The binder covers a surface of a ubiquitin-like domain-containing protein from Nepetoideae that comprises a short helix, the loops around it and the edge of a neighbouring β-sheet. Small and aliphatic side chains occupy the middle of this surface, and lysines and arginines ring it. All structures and binding effects here are computed estimates that only experiments could confirm.

Target sequence: MEGRATTSGKSRLDQPLQHKTVVAIKSQDGDTAYYRVEREKKIGVLLSIYCKGRNIKKSDVTFIHDGVRIQPTKTFIQLGIKDGDEIDAMVHQNGGGYLC

Starting binder, a 94-residue minibinder: QLNIKEFVSFEEEKIDEKELQEQEKLFQKEFEKIQKKLAKVSSKKQLKKLDKEVDKLFENQWLQTEHPQDIYVDIVLDNFLTIFDKLKEKKLKQ

Here is the predicted structure of the unmutated complex.
């Protein structure tokens, strides 16, 4: 019988535990969405998922962490975003001139 | 405690590998151009200039992804930037 189903291999113990971080994106209306992310990933995919779920154009929103605009090309590590940190989603009107 | 918990990973977004490969092809020429520029970099000043150029290019592409299927574009951009960052590290070690 193949009873390998629940053997937690030593290889799992040798791997770092999930380096997942919980970050919050707080909208202007006070609603907060929580995400569990891998810190070495670029943040842009998360920001896209947030915008998609709220029908927000990316050009109409600025994401702020610690008072600094987030560049979507950076990782959570590069941005200094730690477990439990909040990201502010700020919708603005003056960015509507970009090319589609 | 109405916490909308969502574990977000592009691997968990039901990835259609064929769609992902199609999006990779669309950006392949741009990425090859960036790799050629990186190969020609010979100073830290040139590297920082290229890094800023790449960030601007990919942020502009990221801003243009508005359709729900555009998540594949964002994943492709993430993958290419990750590769670019690794190539930068190798260049700095020369």
């Amino acid at each position: 019988m193949e009873g390998r189903a629940t053997t937690s291999g030593k290889s799992r113990l040798d791997q770092p535990l999930q380096h997942k971080t919980v970050v919050a994106i707080k909208s202007q209306d006070g609603d907060t969405a929580y995400y569990r992310v891998e810190r070495e990933k670029k943040i842009g995919v998360l920001l896209s998922i947030y915008c998609k779920g709220r029908n927000i154009k990316k050009s109409d929103v600025t994401f702020i962490h610690d008072g600094v605009r987030i560049q979507p090309t950076k990782t959570f590590i590069q941005l200094g975003i730690k477990d439990g940190d909040e990201i502010d989603a700020m919708v603005h009107q003056n960015g509507g001139g970009y090319l589609c | 405690q109405l916490n909308i918990k969502e574990f977000v990973s592009f691997e968990e977004e039901k990835i259609d590998e064929k769609e992902l490969q199609e999006q990779e092809k669309l950006f392949q020429k741009e990425f090859e151009k960036i790799q050629k520029k990186l190969a020609k970099v010979s100073s830290k000043k040139q590297l920082k200039k290229l890094d800023k150029e790449v960030d601007k290019l990919f942020e502009n592409q990221w801003l243009q992804t508005e359709h729900p299927q555009d998540i594949y574009v964002d994943i492709v951009l993430d993958n290419f930037l990750t590769i670019f960052d690794k190539l930068k590290e190798k260049k700095l070690k020369q």

Initially, the binder's N-terminal segment lies beside target Y35 and R36, while its second and third helices cover the target helix around G44 and S48 and the loop carrying P72 and T73. Each round applies several swaps to the current lead, which is replaced only by a superior variant. Swapped residues always belong to the binder.

Round 1 makes F10→Y/Q64→M/P68→Q. In the binder's loops, F10 rests against target K41 and V45 and P68 against K52, while Q64 in helix 2 has no lasting contact. Predicted affinity falls. The variant cannot be placed on the target with confidence, so its contacts offer no explanation.

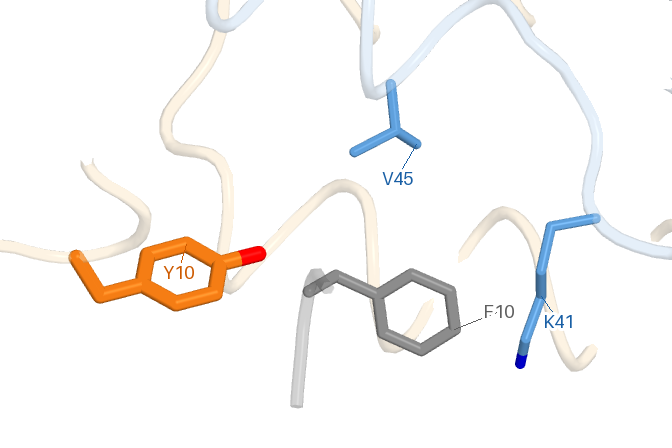
F10→Y near target K41 and V45, with the variant overlaid on the earlier pose, the old side chain gray, the new one orange and target residues blue. The close-ups each come from a single predicted structure, whose polar contacts are dashed; a bond that most other predictions lack is treated as absent in the text.

Round 2 combines V8→A/E13→K/D74→E. Loop residue V8 contacts target Y35 and I49 and shares a backbone hydrogen bond with R36, and E13 grazes I49. D74, in helix 3, hydrogen-bonds to target S48 and forms a salt bridge with K58. Predicted affinity is essentially unchanged. A8 and K13 hold no contacts, but E74 preserves both polar interactions, and binder E6 gains salt bridges to target K20 and R36 that may offset the loss.

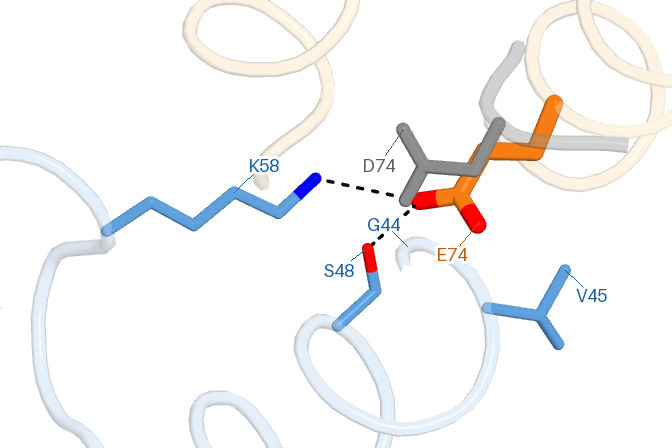
D74→E with target G44, V45, S48 and K58.

In round 3, N3→F/E66→Q alters a strand residue that brushes target Y34 and a loop residue lying against K57. The score puts the variant level with the current lead. F3 finds no partner, while Q66 keeps K57 and adds a hydrogen bond to the backbone of target K58, apparently with little net benefit.

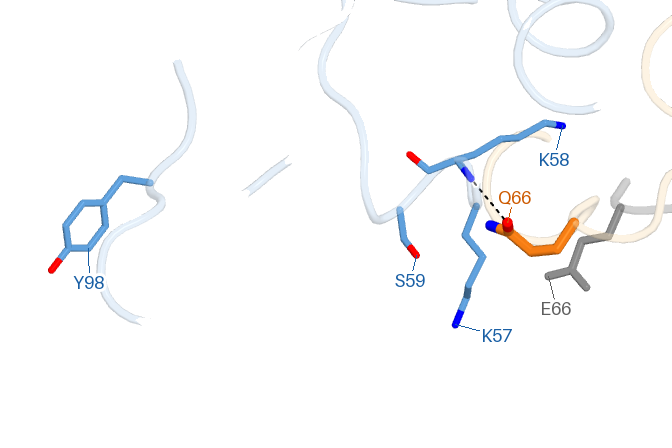
E66→Q with target K57, K58 and S59.

Round 4 introduces V8→E/F10→Y/D78→F. Binder V8 lies against target Y35, R36 and I49, F10 against K41 and V45, and D78, in helix 3, against K42 alone. Predicted affinity rises sharply, and all three swaps pass into the current lead. E8 and Y10 make little or no contact, whereas F78 spans target K42, G44, V45, P72 and T73. Glycine's lack of a side chain leaves room for a ring, which probably buries a nonpolar patch poorly suited to aspartate, although this round does not isolate the effect.

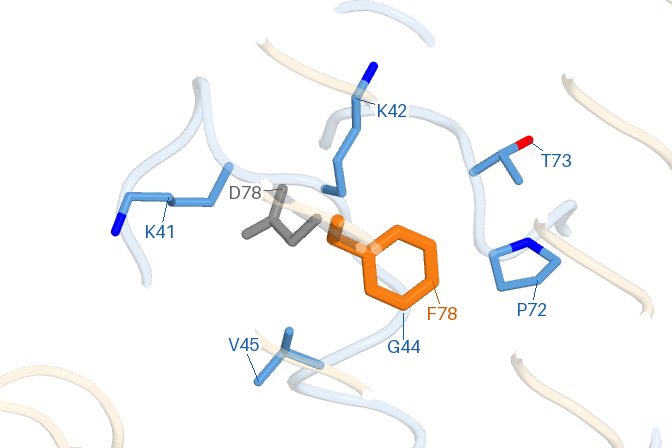
D78→F with target K42, G44, V45, P72 and T73.

Round 5 tests K5→L/D55→Y/F58→R. Binder K5 pairs its backbone with target Y34 and R36 and leans on Y35. In helix 2, D55 forms a salt bridge with target K74, and F58 skims T73. By the score, the variant is far inferior. The binder shifts, L5 merely grazes Y34, and neither Y55 nor R58 engages the target. Losing strand pairing and a salt bridge together, while adding positive charge near a basic surface, could account for this.

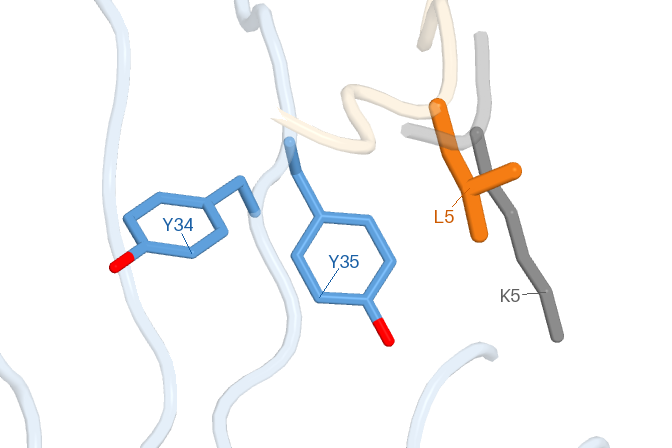
K5→L with target Y34 and Y35.

The swaps of round 6 are N3→E/D74→T, at a marginal contact with target Y34 and at the acid that bonds to S48 and K58. Predicted affinity drops. E3 remains marginal, and T74 keeps the S48 hydrogen bond and touches V45 but cannot form the salt bridge. Since glutamate was tolerated here, the missing charge is the likely cause.

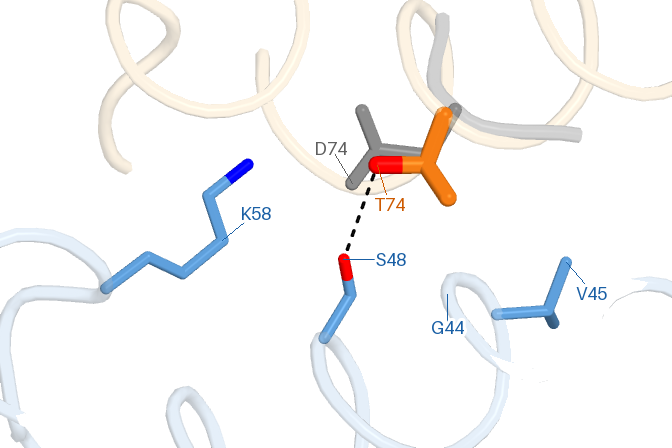
D74→T with target G44, V45, S48 and K58.

Round 7 changes the binder's first strand with I4→L/K5→V. I4 only just reaches target Y34, while K5 pairs with the Y34 and R36 backbone and contacts Y35. The variant is superior by the score, and both swaps are carried forward. L4 now lies against Y34 and R36, and V5 retains all of the lysine's contacts. Binder F7 also gains target K41, and D70 gains a salt bridge to K52. Better leucine packing and valine's preference for β-strands may both contribute.

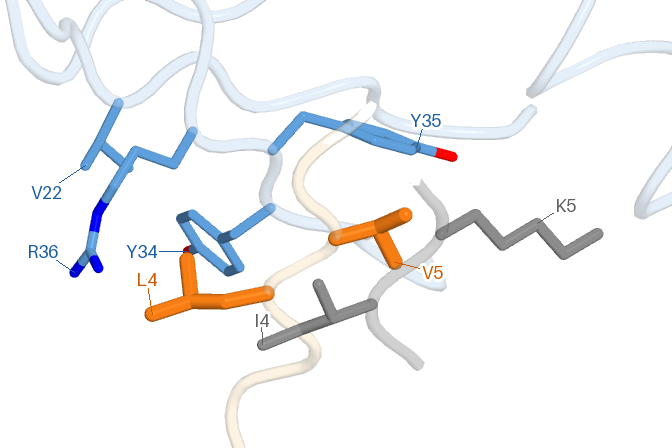
I4→L/K5→V with target V22, Y34, Y35 and R36.

Round 8 pairs Q21→E, away from the interface in helix 1, with W62→F in helix 2. W62 nestles among target G44, L47, K58 and P72, hydrogen-bonds to S48 and the G44 backbone, and bonds to K58 through its own backbone. Predicted affinity falls. E21 touches nothing, and F62 gives up L47 and the bonds to G44 and S48. The site appears to favor tryptophan, which combines a broad ring with an NH donor that phenylalanine lacks.

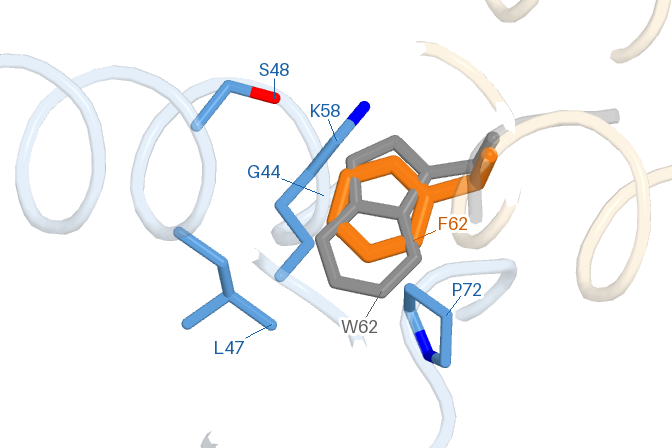
W62→F with target G44, L47, S48, K58 and P72.

Round 9 applies E6→D/E24→K/F58→W. Loop residue E6 forms salt bridges with target K20 and R36, E24 in helix 1 has no partner, and F58 skims T73. Predicted affinity holds steady. The shorter D6 loses both bridges, K24 stays unengaged and W58 remains peripheral. New contacts from binder L2 and N3 to the target sheet may compensate.

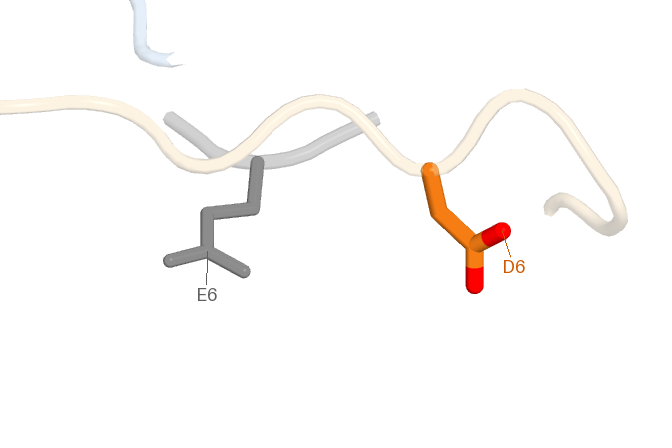
E6→D, with the earlier binder overlaid on the new pose and no target residue near enough to draw.

In round 10, L2→K/E8→N replaces a leucine resting on target Y34 and a glutamate that now pairs with K20, though close to the like-charged E38. The result is inferior by the score. Neither new residue holds a contact, the binder moves, and its E6 also loses K20. The N-terminal segment seems less well anchored, but the two swaps cannot be separated.

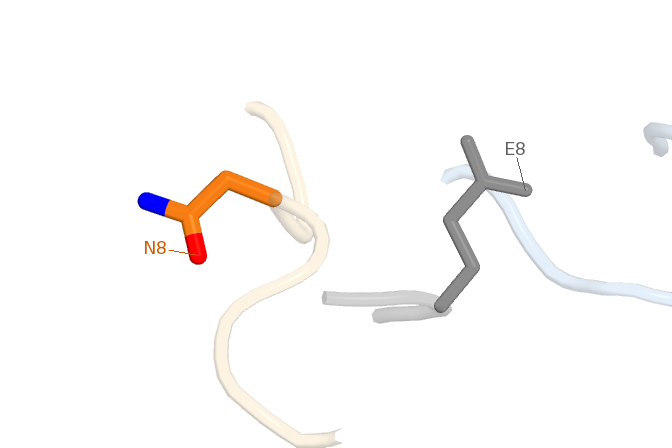
E8→N, with the earlier binder overlaid on the new pose and no target residue within drawing range.

Round 11 makes E6→D/E24→K/F78→D, changing the acid that bridges target K20 and R36, a noncontacting helix position, and the ring that spans G44, V45 and P72. Predicted affinity falls steeply. In a shifted pose, D6 keeps only K20, K24 has no partner, and D78 reaches only K42, including a hydrogen bond to its backbone. The first two swaps were tolerated in round 9, which points to loss of the ring.

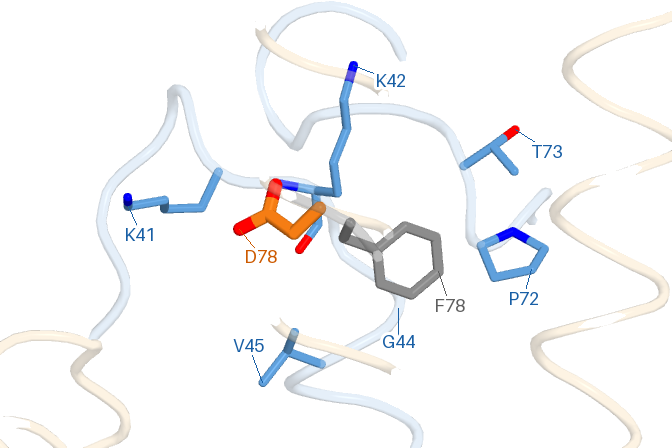
F78→D with target K41, K42, G44, V45, P72 and T73.

Round 12 uses E17→A/F78→D, joining a swap at a helix 1 position without target contacts to the same replacement of the ring over G44 and V45. The variant is far inferior by the score. The binder shifts, A17 makes no contact, and D78 touches only target K42. A similar result with a different accompanying swap strengthens the inference that F78 anchors the interface.

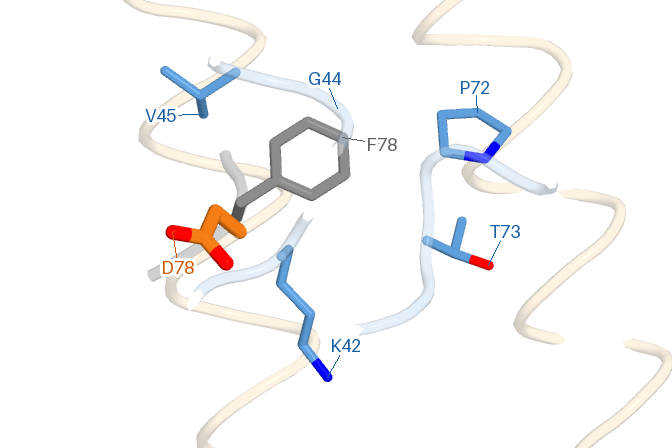
F78→D with target K42, G44, V45, P72 and T73.

Round 13 brings E8→R/I71→L/L81→F. Binder E8 pairs with target K20, and in helix 3, I71 fits against S48, I49 and K52 and L81 against K42 and T73. A large fall in predicted affinity follows. The binder is displaced, R8 only brushes Y35 and R36, L71 retains just I49, and F81 gains no new partner. Reversed charge beside basic target residues and a poorer fit at position 71 are both plausible causes.

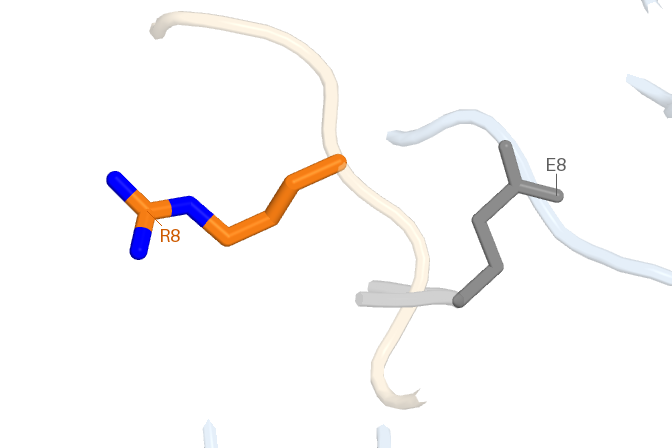
E8→R, with the earlier binder overlaid on the new pose and no target residue close enough to show.

Round 14 tries L2→P/W62→F, at the leucine on target Y34 and the tryptophan bonded to G44 and S48. Predicted affinity drops markedly. P2 leaves Y34, and F62 keeps its packing partners but again lacks those two hydrogen bonds. As the pose changes, binder F7 loses target K41 and V45. Disturbing both regions may explain why the fall exceeds that of round 8.

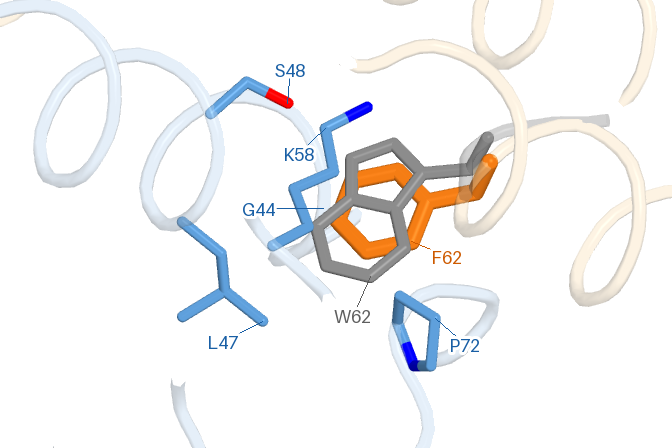
W62→F with target G44, L47, S48, K58 and P72.

In round 15, E6→M/F78→L replaces the acid paired with target K20 and R36 and the ring that extends from V45 to P72 and T73. The score places the variant far below the current lead. The binder shifts, and M6 lies against Y35 and R36 without salt bridges. L78 covers K42, G44 and V45 but misses P72 and T73, suggesting that this site needs reach as well as hydrophobicity, though M6 may share the cost.

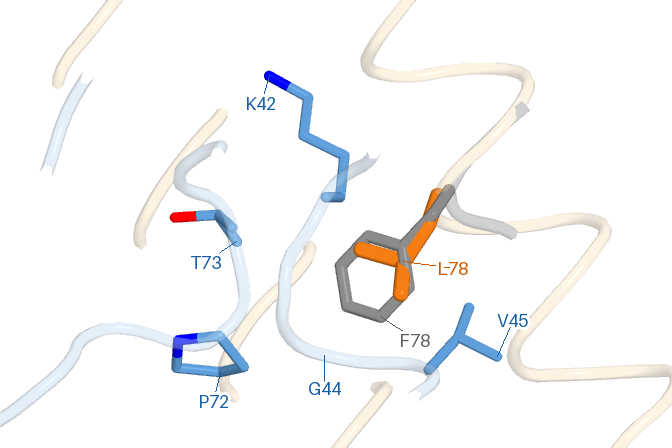
F78→L with target K42, G44, V45, P72 and T73.

Round 16 combines V5→F/D70→M. V5 pairs with the target strand at Y34 and R36, and D70, in helix 3, forms a salt bridge with K52. Predicted affinity shows no clear change. F5 loses the strand pairing and just grazes R36, while M70 spreads across target S48, K52 and K58. Packing against the aliphatic stems of these lysines may balance the losses.

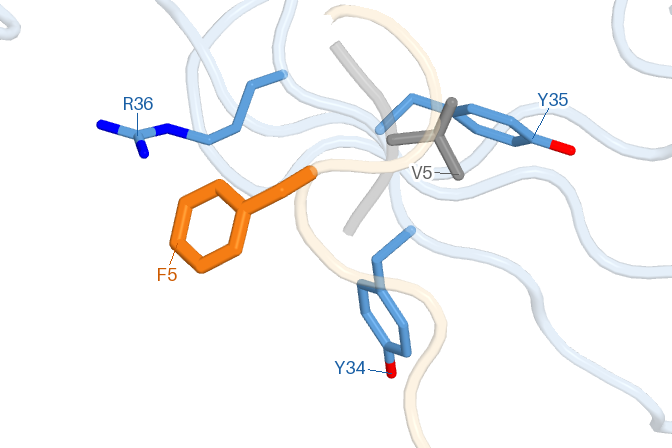
V5→F with target Y34, Y35 and R36.

Round 17 trims side chains with F7→A/P68→G/D74→A. Loop residue F7 sits among target V37, K41, V45, L46 and I49, P68 brushes K52, and D74 bonds to S48 and K58. The variant is inferior by the score. In the altered pose, A7 and G68 hold no contacts and A74 touches only V45. Both the vacated hydrophobic site and the lost polar bonds probably matter.

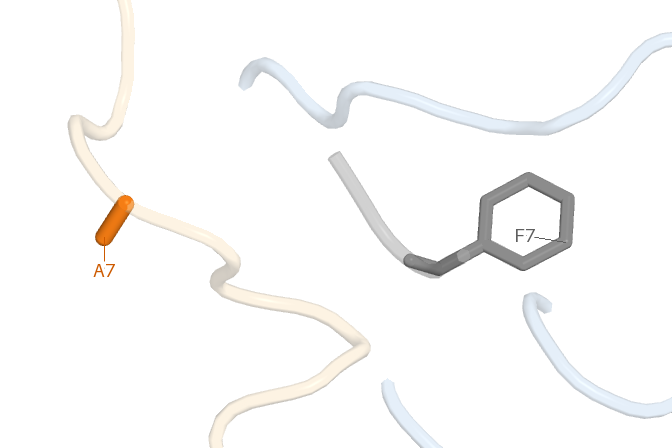
F7→A, with the earlier binder overlaid on the new pose and no target residue near enough to include.

Round 18 makes Y10→F/E59→D. Y10 now lies against target I49, and E59, in helix 2, rests on P72 and forms a salt bridge with R69. Predicted affinity falls. F10 keeps I49 and D59 keeps P72, but the R69 bridge disappears, as does that between binder D70 and target K52. Aspartate is probably too short to reach the arginine.

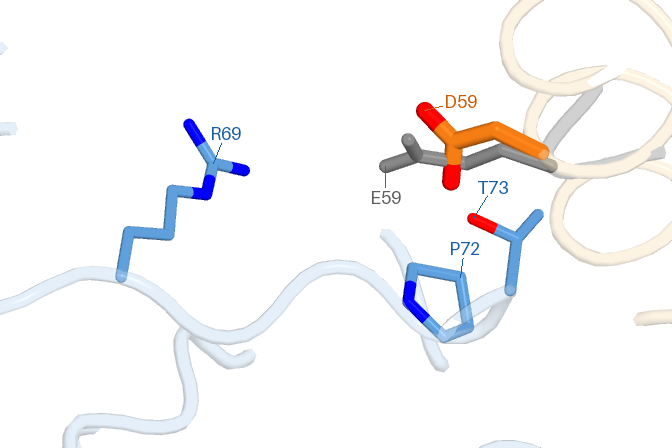
E59→D with target R69, P72 and T73.

The best design overall is that of round 7, carrying I4→L/K5→V/V8→E/F10→Y/D78→F. It is far superior to the starting binder by the score, and its interface is modelled with confidence.

Final sequence: QLNLVEFESYEEEKIDEKELQEQEKLFQKEFEKIQKKLAKVSSKKQLKKLDKEVDKLFENQWLQTEHPQDIYVDIVLFNFLTIFDKLKEKKLKQ

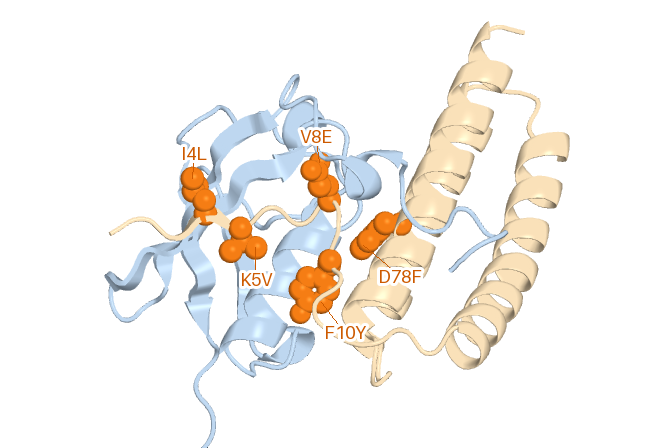
The final complex, with the target pale blue, the binder pale orange and side chains that differ from the start as orange spheres.

For this target, the predictions favor aromatic anchors around its short helix. The best supported is phenylalanine at binder position 78, bridging target G44 and V45 to P72 and T73. Tryptophan at 62 adds packing and hydrogen bonds to G44 and S48, and phenylalanine at 7 occupies the site between V37, V45, L46 and I49. At the sheet edge, the predictions favor leucine at binder position 4 and valine at 5, paired along target Y34 to R36, although that pairing can apparently be traded for contacts elsewhere.

The basic rim suits acidic binder residues of adequate length: glutamate at 59 for target R69, aspartate or glutamate at 74 for S48 and K58, and, less certainly, aspartate at 55 for K74 and glutamate at 8 for K20. The changes to avoid are shrinking the aromatic anchors, neutralizing position 74, shortening position 59 and adding positive charge beside the rim. Because every round combines swaps, these preferences are inferences, firmest where several variants agree.